Client: My target is a J domain-containing protein from the leotiomyceta fungi, possibly just one domain of it.

Target sequence: MSKRILRLRKLRAFSTTSSRQQDEAPQVPQSHYDFFPQTFPQGPPPKTSFSPDLKQLRKEFLQLQAKAHPDLAPQDQKRRAEALSMRINEAYKTLQSPLRRAQYLLSQQGIDVEDETAKLDDDRLLTEVMEAREAVEEVEDEEQLTEIRDENNGRIEDSVRVLEHAFRDNDFEKAAQEAIKLRYWVNIEESIQGWEKGKGGGILHH

Starting design, a 79-residue minibinder: MKLEITDELVQKLIDLFKAQGYIPEPYTEEQRTRVVFALAEIINDHEDELVPGYDFDADEIMELARQAFDELLAQAEAQ

Predicted structure:
């Protein structure tokens, strides 16, 4: 059987016959928020809510990547297109994650909460974190995992609500404390995802 | 929960793509890239129809779009 030549007919232009919406280019991006003017027309908090429309952000991100992709650039501009695409990726990955978004906003205020030694002195919180880690390690089936995931999602949602209020009020001390707390729950979320990929039913002990 | 890309999911995306009236033109890397991003936009717009209640991340969208393009091409060549 010979391969058939794929017959293509342009029923609708994929081509560059497009309405140009803006003849004046935006300013050079000064922050991650500047990449996504449709999602953030007024920029970062407090003018915009801390929690964005994540589906709009994802849509705008993919539209930008469709335009900036190095495969679509002339040969002599492919390296520049690669660099731009990487910047767009970094901005998106930062802003779509509540934790990374909070850390980014705090870093713009000169506050570093990403330091591995940044910890909260809260014995009850640390006990809760340890118990959550143990629960993930001891999961035997998907029903138990679903319960653990739902509990952890609730913790993440609670921390996001605190961050929303903190950034609305420019309470960066509160935001910093909550970002450190949220990191614990995000680490638990990552452990849950690791169980799913490995289908681990038991705990390896030394 | 992690997205599992099944043959049924891929075919559902292909059916949505064909319903938009686009026909693939896979002759260059540029043209492949354009079709893959068109498939990705369809996923963006039909997320709940494709997988009810699931929030795709961007990497999942691009992976599904790439697999759907490869299947589209294979189906066309089998004609």
């Amino acid at each position: 059987m010979s391969k058939r030549i794929l017959r293509l007919r342009k029923l609708r232009a994929f081509s560059t016959t497009s309405s140009r919406q803006q003849d004046e280019a935006p300013q050079v991006p000064q922050s991650h928020y500047d990449f996504f003017p449709q999602t953030f027309p007024q920029g970062p908090p407090p003018k915009t809510s801390f929690s964005p429309d994540l589906k709009q952000l994802r849509k705008e991100f993919l539209q930008l990547q469709a335009k900036a992709h190095p495969d679509l650039a002339p040969q002599d501009q492919k390296r520049r297109a690669e660099a731009l695409s990487m910047r767009i990726n970094e901005a998106y990955k930062t802003l779509q994650s509540p934790l990374r978004r909070a850390q980014y906003l705090l870093s713009q205020q000169g506050i570093d909460v990403e330091d591995e030694t940044a910890k909260l002195d809260d014995d009850r919180l640390l006990t809760e974190v340890m118990e959550a880690r143990e629960a993930v390690e001891e999961v035997e089936d998907e029903e138990q995992l679903t319960e653990i995931r739902d509990e952890n999602n609730g913790r993440i949602e609670d921390s996001v609500r605190v961050l929303e209020h903190a950034f609305r009020d420019n309470d960066f001390e509160k935001a910093a404390q909550e970002a450190i707390k949220l990191r614990y729950w995000v680490n638990i979320e990552e452990s849950i995802q690791g169980w799913e990929k490995g289908k681990g039913g038991g705990i390896l002990h030394h | 929960m992690k997205l599992e890309i099944t043959d049924e999911l891929v075919q559902k995306l292909i059916d949505l793509f064909k319903a938009q009236g686009y026909i693939p033109e896979p002759y260059t890397e540029e043209q492949r890239t354009r079709v893959v991003f068109a498939l990705a936009e369809i996923i963006n717009d039909h997320e709940d129809e494709l997988v009810p209640g699931y929030d795709f991340d961007a990497d999942e969208i691009m992976e599904l779009a790439r697999q759907a393009f490869d299947e589209l091409l294979a189906q066309a060549e089998a004609q």

What is the site like?

Consultant: It is mostly helical. On the target, positively charged Lys55, Arg58 and Lys59 lead into Phe61, Leu62, Gln65 and Ala66, followed by His69 in a loop, then Asp71 and Leu72. Tyr92 and Lys93 lie nearby. All the structures and outcomes we discuss are computed predictions, plausible but unverified by measurement.

Client: What happens with Pro24 to Leu? This binder loop residue has no stable contact with the target.

Consultant: Computed binding is about the same. Leu24 rests against the target's Leu6, and the binder's Tyr22 and Glu25 also pick up contacts near the target's N-terminus. These lie outside the main site and seem to add little, so the starting design remains the running best.

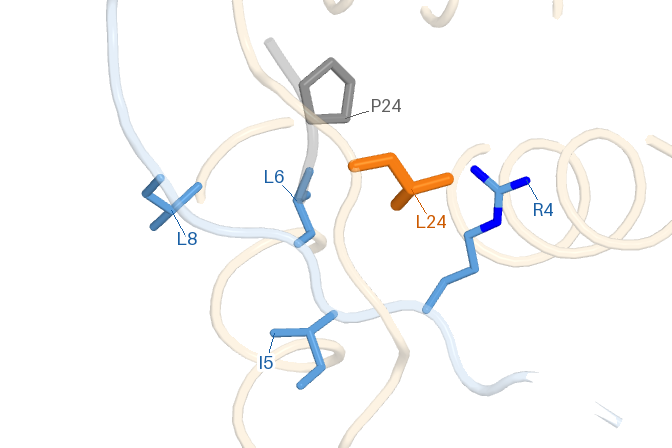
Pro24 to Leu, with the old side chain in gray, the new one in orange, and the target's Arg4, Ile5, Leu6 and Leu8 in blue. Throughout, dashed lines are the polar contacts of just the one model drawn; a bond that most other predictions lack is treated as absent in the text.

Client: And Tyr22 to Asp, in the same loop? The tyrosine also lacks a lasting contact.

Consultant: The modelled interface improves, and this variant becomes the running best. The binder shifts its position, but Asp22 forms no consistent contact either, so direct contacts don't explain the gain.

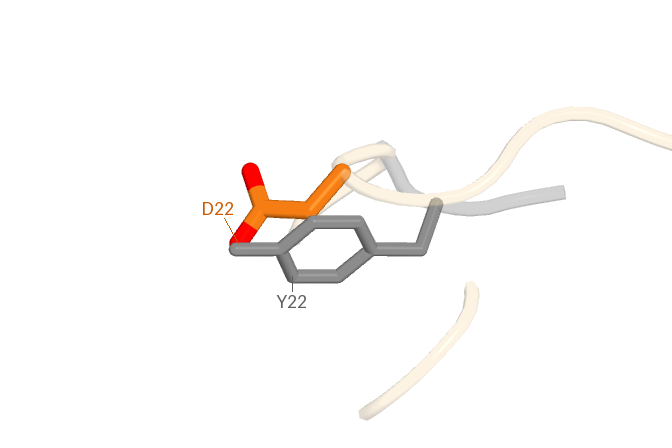
Tyr22 to Asp, with the old binder laid onto the new pose and no target residue close enough to draw.

Client: With Asp22 in place, what about Phe56 to Met? This binder loop residue hydrogen bonds through its backbone to the target's Arg58.

Consultant: That variant is expected to be a weaker binder. The backbone bond survives, but the pose moves: the binder's Glu30 and Arg34 meet the target's Leu72, and its Glu29 approaches the like-charged Asp71. Flexible methionine may support the loop less well than the ring does.

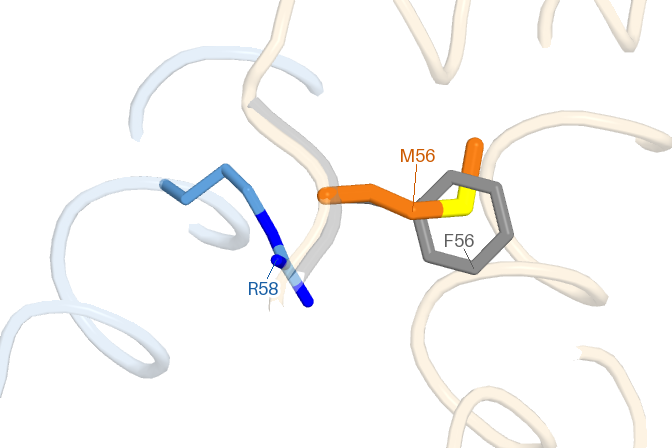
Phe56 to Met, shown with the target's Arg58.

Client: How does Asn44 to Leu fare? On the binder's second helix, the asparagine hydrogen bonds to the target's Arg58 and lies against Lys59.

Consultant: Computed binding goes down. Leucine touches the target's Arg58, Lys59 and Leu62, but its side chain cannot hydrogen bond, and the binder's Asp45 loses its salt bridge to Lys59. Nonpolar contact probably fails to replace those polar interactions.

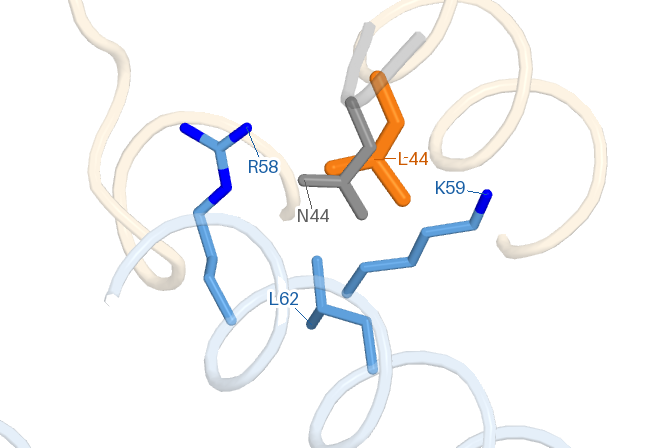
Asn44 to Leu, beside the target's Arg58, Lys59 and Leu62.

Client: Suppose we change Phe56 to Asp, at the residue whose backbone binds the target's Arg58.

Consultant: The predicted effect is strongly negative. No reliable binding pose emerges, so there are no new contacts to interpret. An acid might seem suited to a nearby arginine, but the loop may depend on a hydrophobic side chain for its shape.

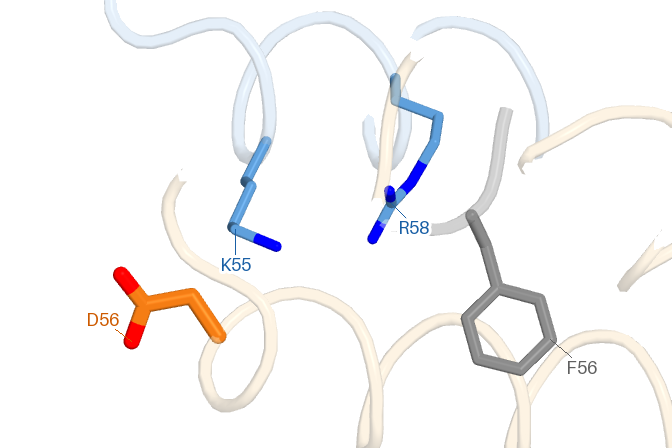
Phe56 to Asp, with the variant laid onto the earlier design's pose near the target's Lys55 and Arg58.

Client: What about Asn44 to His, again replacing the amide that bonds to the target's Arg58 and touches Lys59?

Consultant: Computed binding goes up, making this the running best, with Asp22 and His44 both carried forward. Histidine keeps the hydrogen bond to Arg58 and sits against the target's Lys55, Arg58 and Lys59. Its ring likely offers a broader surface to those long side chains while retaining the polar character that leucine lacks.

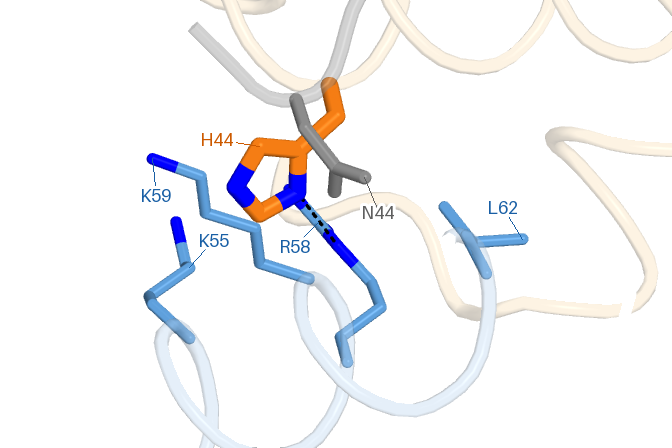
Asn44 to His, among the target's Lys55, Arg58, Lys59 and Leu62.

Client: Also on the binder's second helix, what does Phe37 to Ile do? The ring covers the target's Gln65, Ala66 and His69.

Consultant: The modelled interface deteriorates sharply. Of those residues, isoleucine reaches only Ala66, and the binder's Asp55 loses its salt bridge to the target's Lys55. A short, branched side chain apparently cannot span this patch.

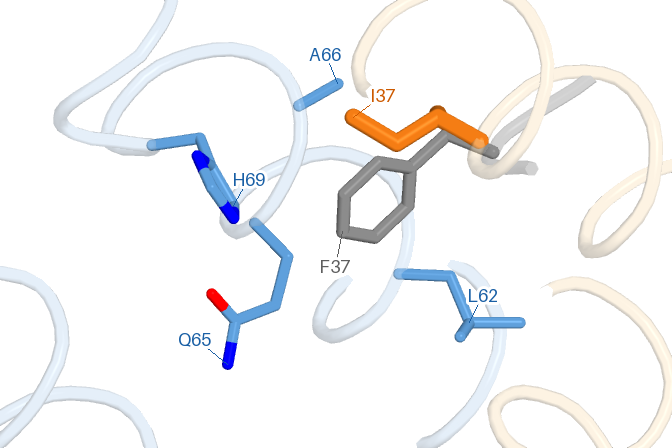
Phe37 to Ile, facing the target's Leu62, Gln65, Ala66 and His69.

Client: How does Phe56 to Met behave now that His44 is present? The phenylalanine's backbone still bonds to the target's Arg58.

Consultant: The predicted effect is again negative. Met56 keeps that bond, but His44 no longer lies against Arg58, and the binder's Glu29 again nears the target's Asp71. A looser loop may be disturbing contacts elsewhere.

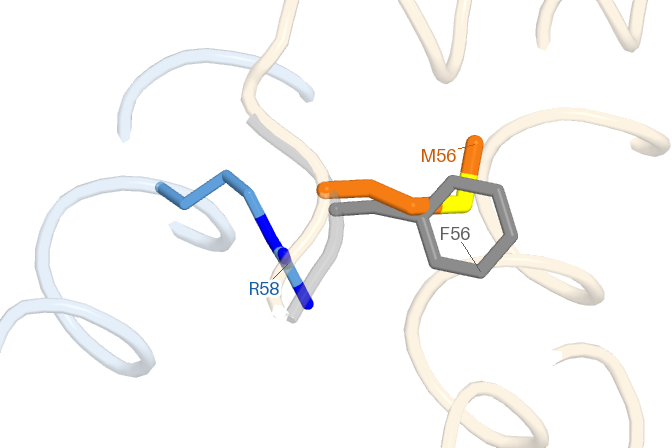
Phe56 to Met in the His44 design, with the target's Arg58.

Client: And Phe56 to Asp on this background, starting from that same backbone bond?

Consultant: We expect a much weaker binder. The pose changes, the bond disappears, and Asp56 only grazes the target's Arg58 and Gln96. The binder's Asp57 gains a salt bridge to Lys93, but its Asp55 parts from Lys55 and its Ile61 from Leu62. This again suggests that the side chain helps position its neighbours.

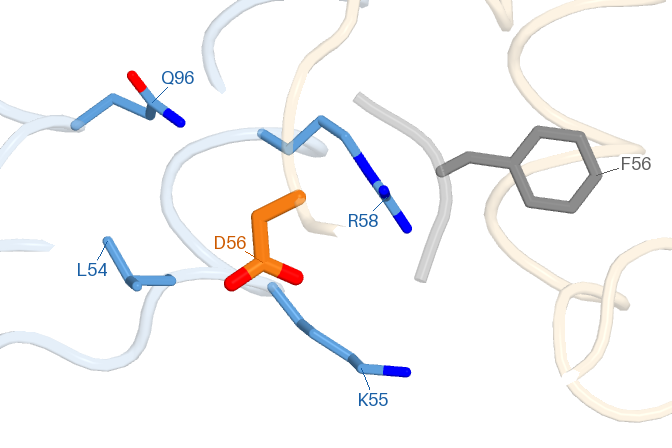
Phe56 to Asp, with the old binder laid onto the new pose near the target's Leu54, Lys55, Arg58 and Gln96.

Client: What about Glu47 to Asp? This glutamate on the binder's second helix forms salt bridges with the target's Lys55 and Arg58.

Consultant: Computed binding goes down steeply. Aspartate keeps those salt bridges, but the binder shifts, its Asp55 loses the target's Lys55, and its Glu29 comes close to Asp71. The shorter side chain may reach its partners only by pulling the binder out of place.

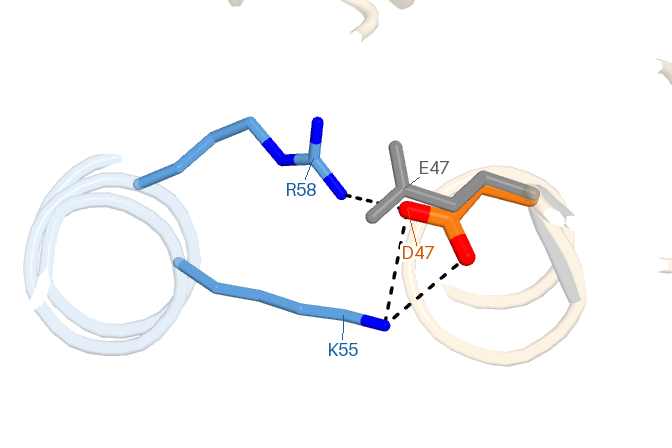
Glu47 to Asp, with the old binder laid onto the new pose beside the target's Lys55 and Arg58.

Client: What if we change Phe37 to Tyr, where the ring meets the target's Gln65, Ala66 and His69?

Consultant: The predicted effect is neutral, and the running best keeps phenylalanine. Tyrosine contacts the same residues, so the shared ring probably does the work, with no evident benefit from the hydroxyl.

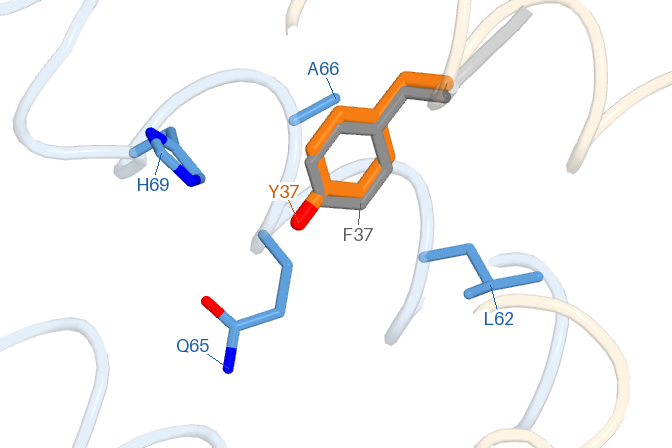
Phe37 to Tyr, against the target's Leu62, Gln65, Ala66 and His69.

Client: And Ala40 to His? This alanine on the binder's second helix just brushes the target's Leu62.

Consultant: The modelled interface deteriorates severely, with no dependable pose for the complex. Alanine's light contact need not mean there is spare room: a bulky, polar ring may simply not fit beside Leu62.

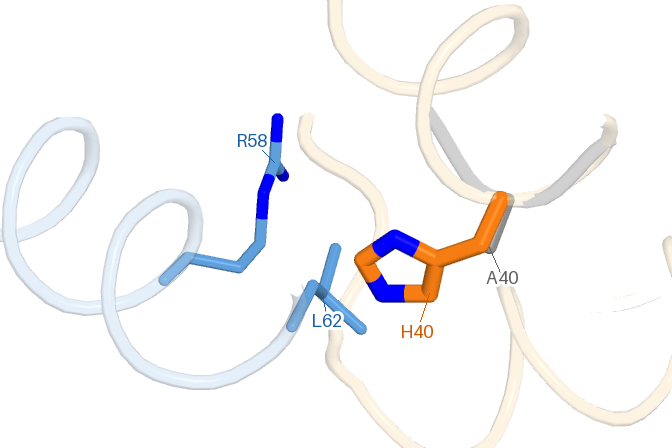
Ala40 to His, with the variant laid onto the earlier design's pose near the target's Arg58 and Leu62.

Client: How about Glu47 to Asn, at the acid that pairs with the target's Lys55 and Arg58?

Consultant: This one is expected to be a weaker binder. Asparagine hydrogen bonds to Arg58, but being neutral it forms no salt bridges. Since charged aspartate fares worse still, charge cannot be the whole story; glutamate's length and charge together seem to suit this spot.

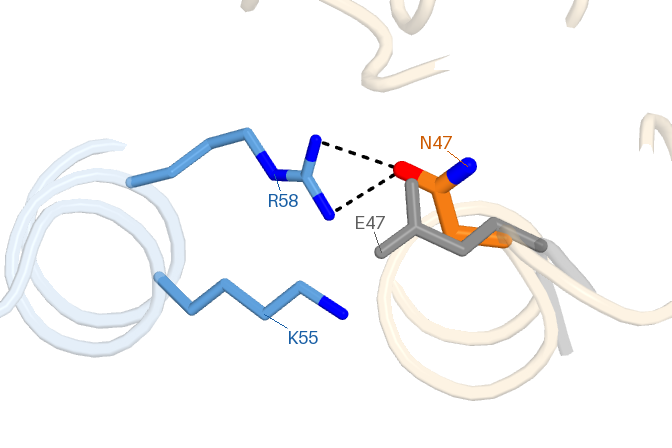
Glu47 to Asn, next to the target's Lys55 and Arg58.

Client: What follows from Phe37 to Leu, replacing the ring that spans the target's Gln65, Ala66 and His69?

Consultant: Computed binding goes down by a large margin. Leucine retains only His69, and although the binder's His44 now touches the target's Leu62, its Ile61 and Met62 lose contact with that residue. Hydrophobicity alone appears insufficient to seat the helices here.

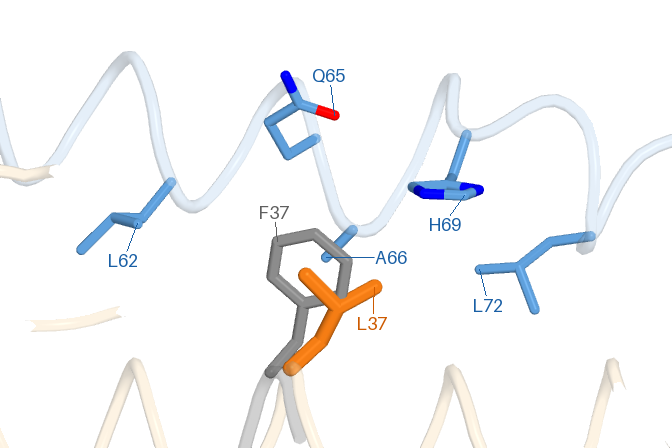
Phe37 to Leu, shown with the target's Leu62, Gln65, Ala66, His69 and Leu72.

Client: And Phe37 to Trp, over the same Gln65, Ala66 and His69 patch?

Consultant: The predicted effect is heavily negative. Tryptophan keeps those contacts and extends to the target's Leu62, which His44 also reaches, while the binder's Met62 loses its hold there. The larger ring system may crowd out neighbouring packing.

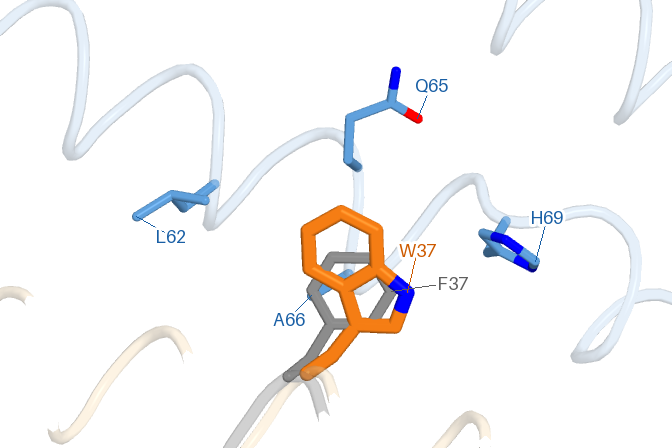
Phe37 to Trp, alongside the target's Leu62, Gln65, Ala66 and His69.

Client: Back in the binder's loop, what does Phe56 to Ile do, given the backbone bond to the target's Arg58?

Consultant: Computed binding is essentially unchanged, so the running best stays. The bond persists, though the binder's Asp55 loses its salt bridge to the target's Lys55. An aromatic ring therefore seems dispensable: isoleucine, hydrophobic and less flexible than methionine, may brace the loop adequately.

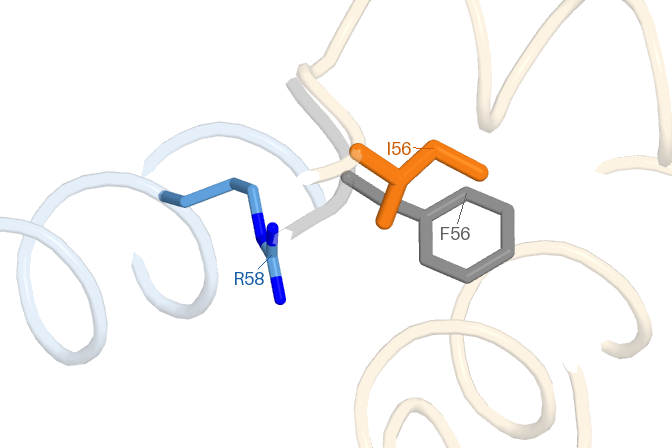
Phe56 to Ile, near the target's Arg58.

Client: How does Phe37 to Met compare with the ring on the target's Gln65, Ala66 and His69?

Consultant: The modelled interface deteriorates, though less than with isoleucine, leucine or tryptophan. Methionine reaches Gln65 and Ala66 but misses His69, and the target's Leu62 gains the binder's His44 while losing its Met62. The flexible chain probably imitates the flat ring only in part.

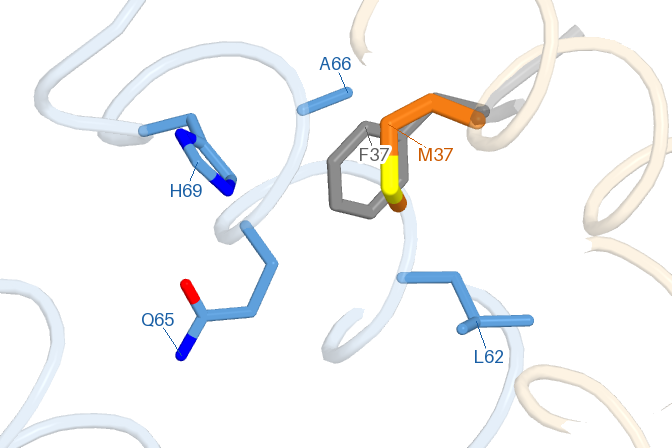
Phe37 to Met, with the target's Leu62, Gln65, Ala66 and His69.

Client: What about Asp57 to Glu? This binder loop residue makes only glancing contact with the target's Arg58.

Consultant: The predicted effect is negligible, and the mutation is not kept. Glu57 finds no lasting partner on the target, which suggests that the acid's length matters little at this peripheral position.

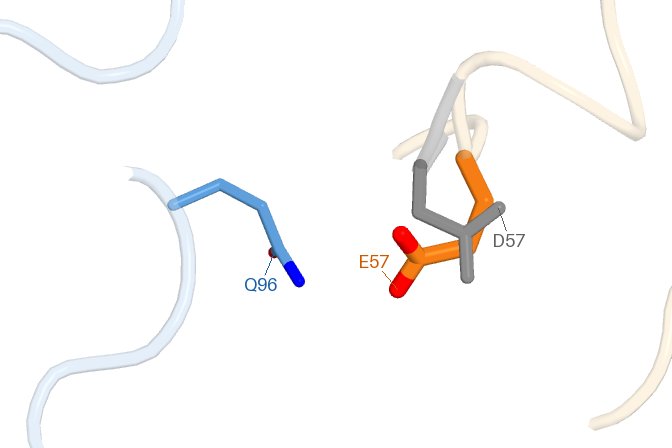
Asp57 to Glu, shown with the target's Gln96.

Client: Which design is best overall?

Consultant: The one carrying Tyr22 to Asp and Asn44 to His. It is expected to be a much stronger binder than the starting design, and its interface is modelled with confidence.

Final sequence: MKLEITDELVQKLIDLFKAQGDIPEPYTEEQRTRVVFALAEIIHDHEDELVPGYDFDADEIMELARQAFDELLAQAEAQ

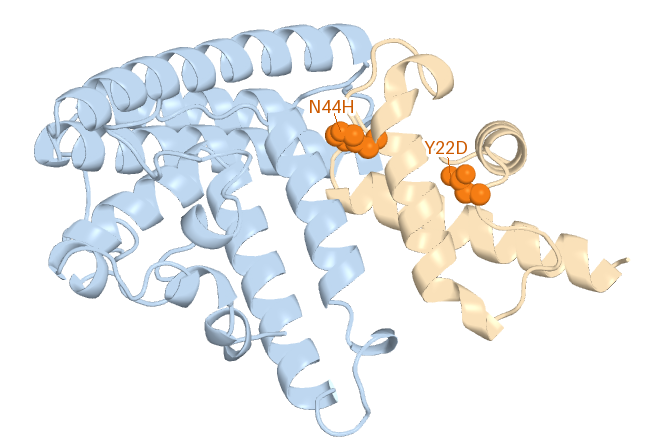
The whole final complex, with the target in pale blue, the binder in pale orange, and the side chains that differ from the start as orange spheres.

Client: So what does this target want from a binder?

Consultant: Around the target's Lys55, Arg58 and Lys59, the predictions favor histidine at binder position 44, which combines packing with a hydrogen bond, and full-length glutamate at 47. The binder's Asp55 adds a salt bridge to Lys55. Position 56 bonds to Arg58 through its backbone and does best with phenylalanine or isoleucine.

Over the target's Gln65, Ala66 and His69, they favor phenylalanine or tyrosine at binder position 37, with small alanine at 40. Aspartate is preferred to tyrosine at 22, for reasons the contacts leave open.

Other binder residues complete the modelled interface, though no variant tests them. Thr33 hydrogen bonds to the target's Asp71, Ala58 meets Phe61 and Tyr92, Asp59 pairs with Lys93, and Ile61 and Met62 cover Leu62.

The predictions argue against aliphatic side chains or tryptophan at 37, histidine at 40, leucine at 44, shorter side chains at 47, and aspartate or methionine at 56. Extra contacts seem to count for little when they come at the expense of the surrounding fit.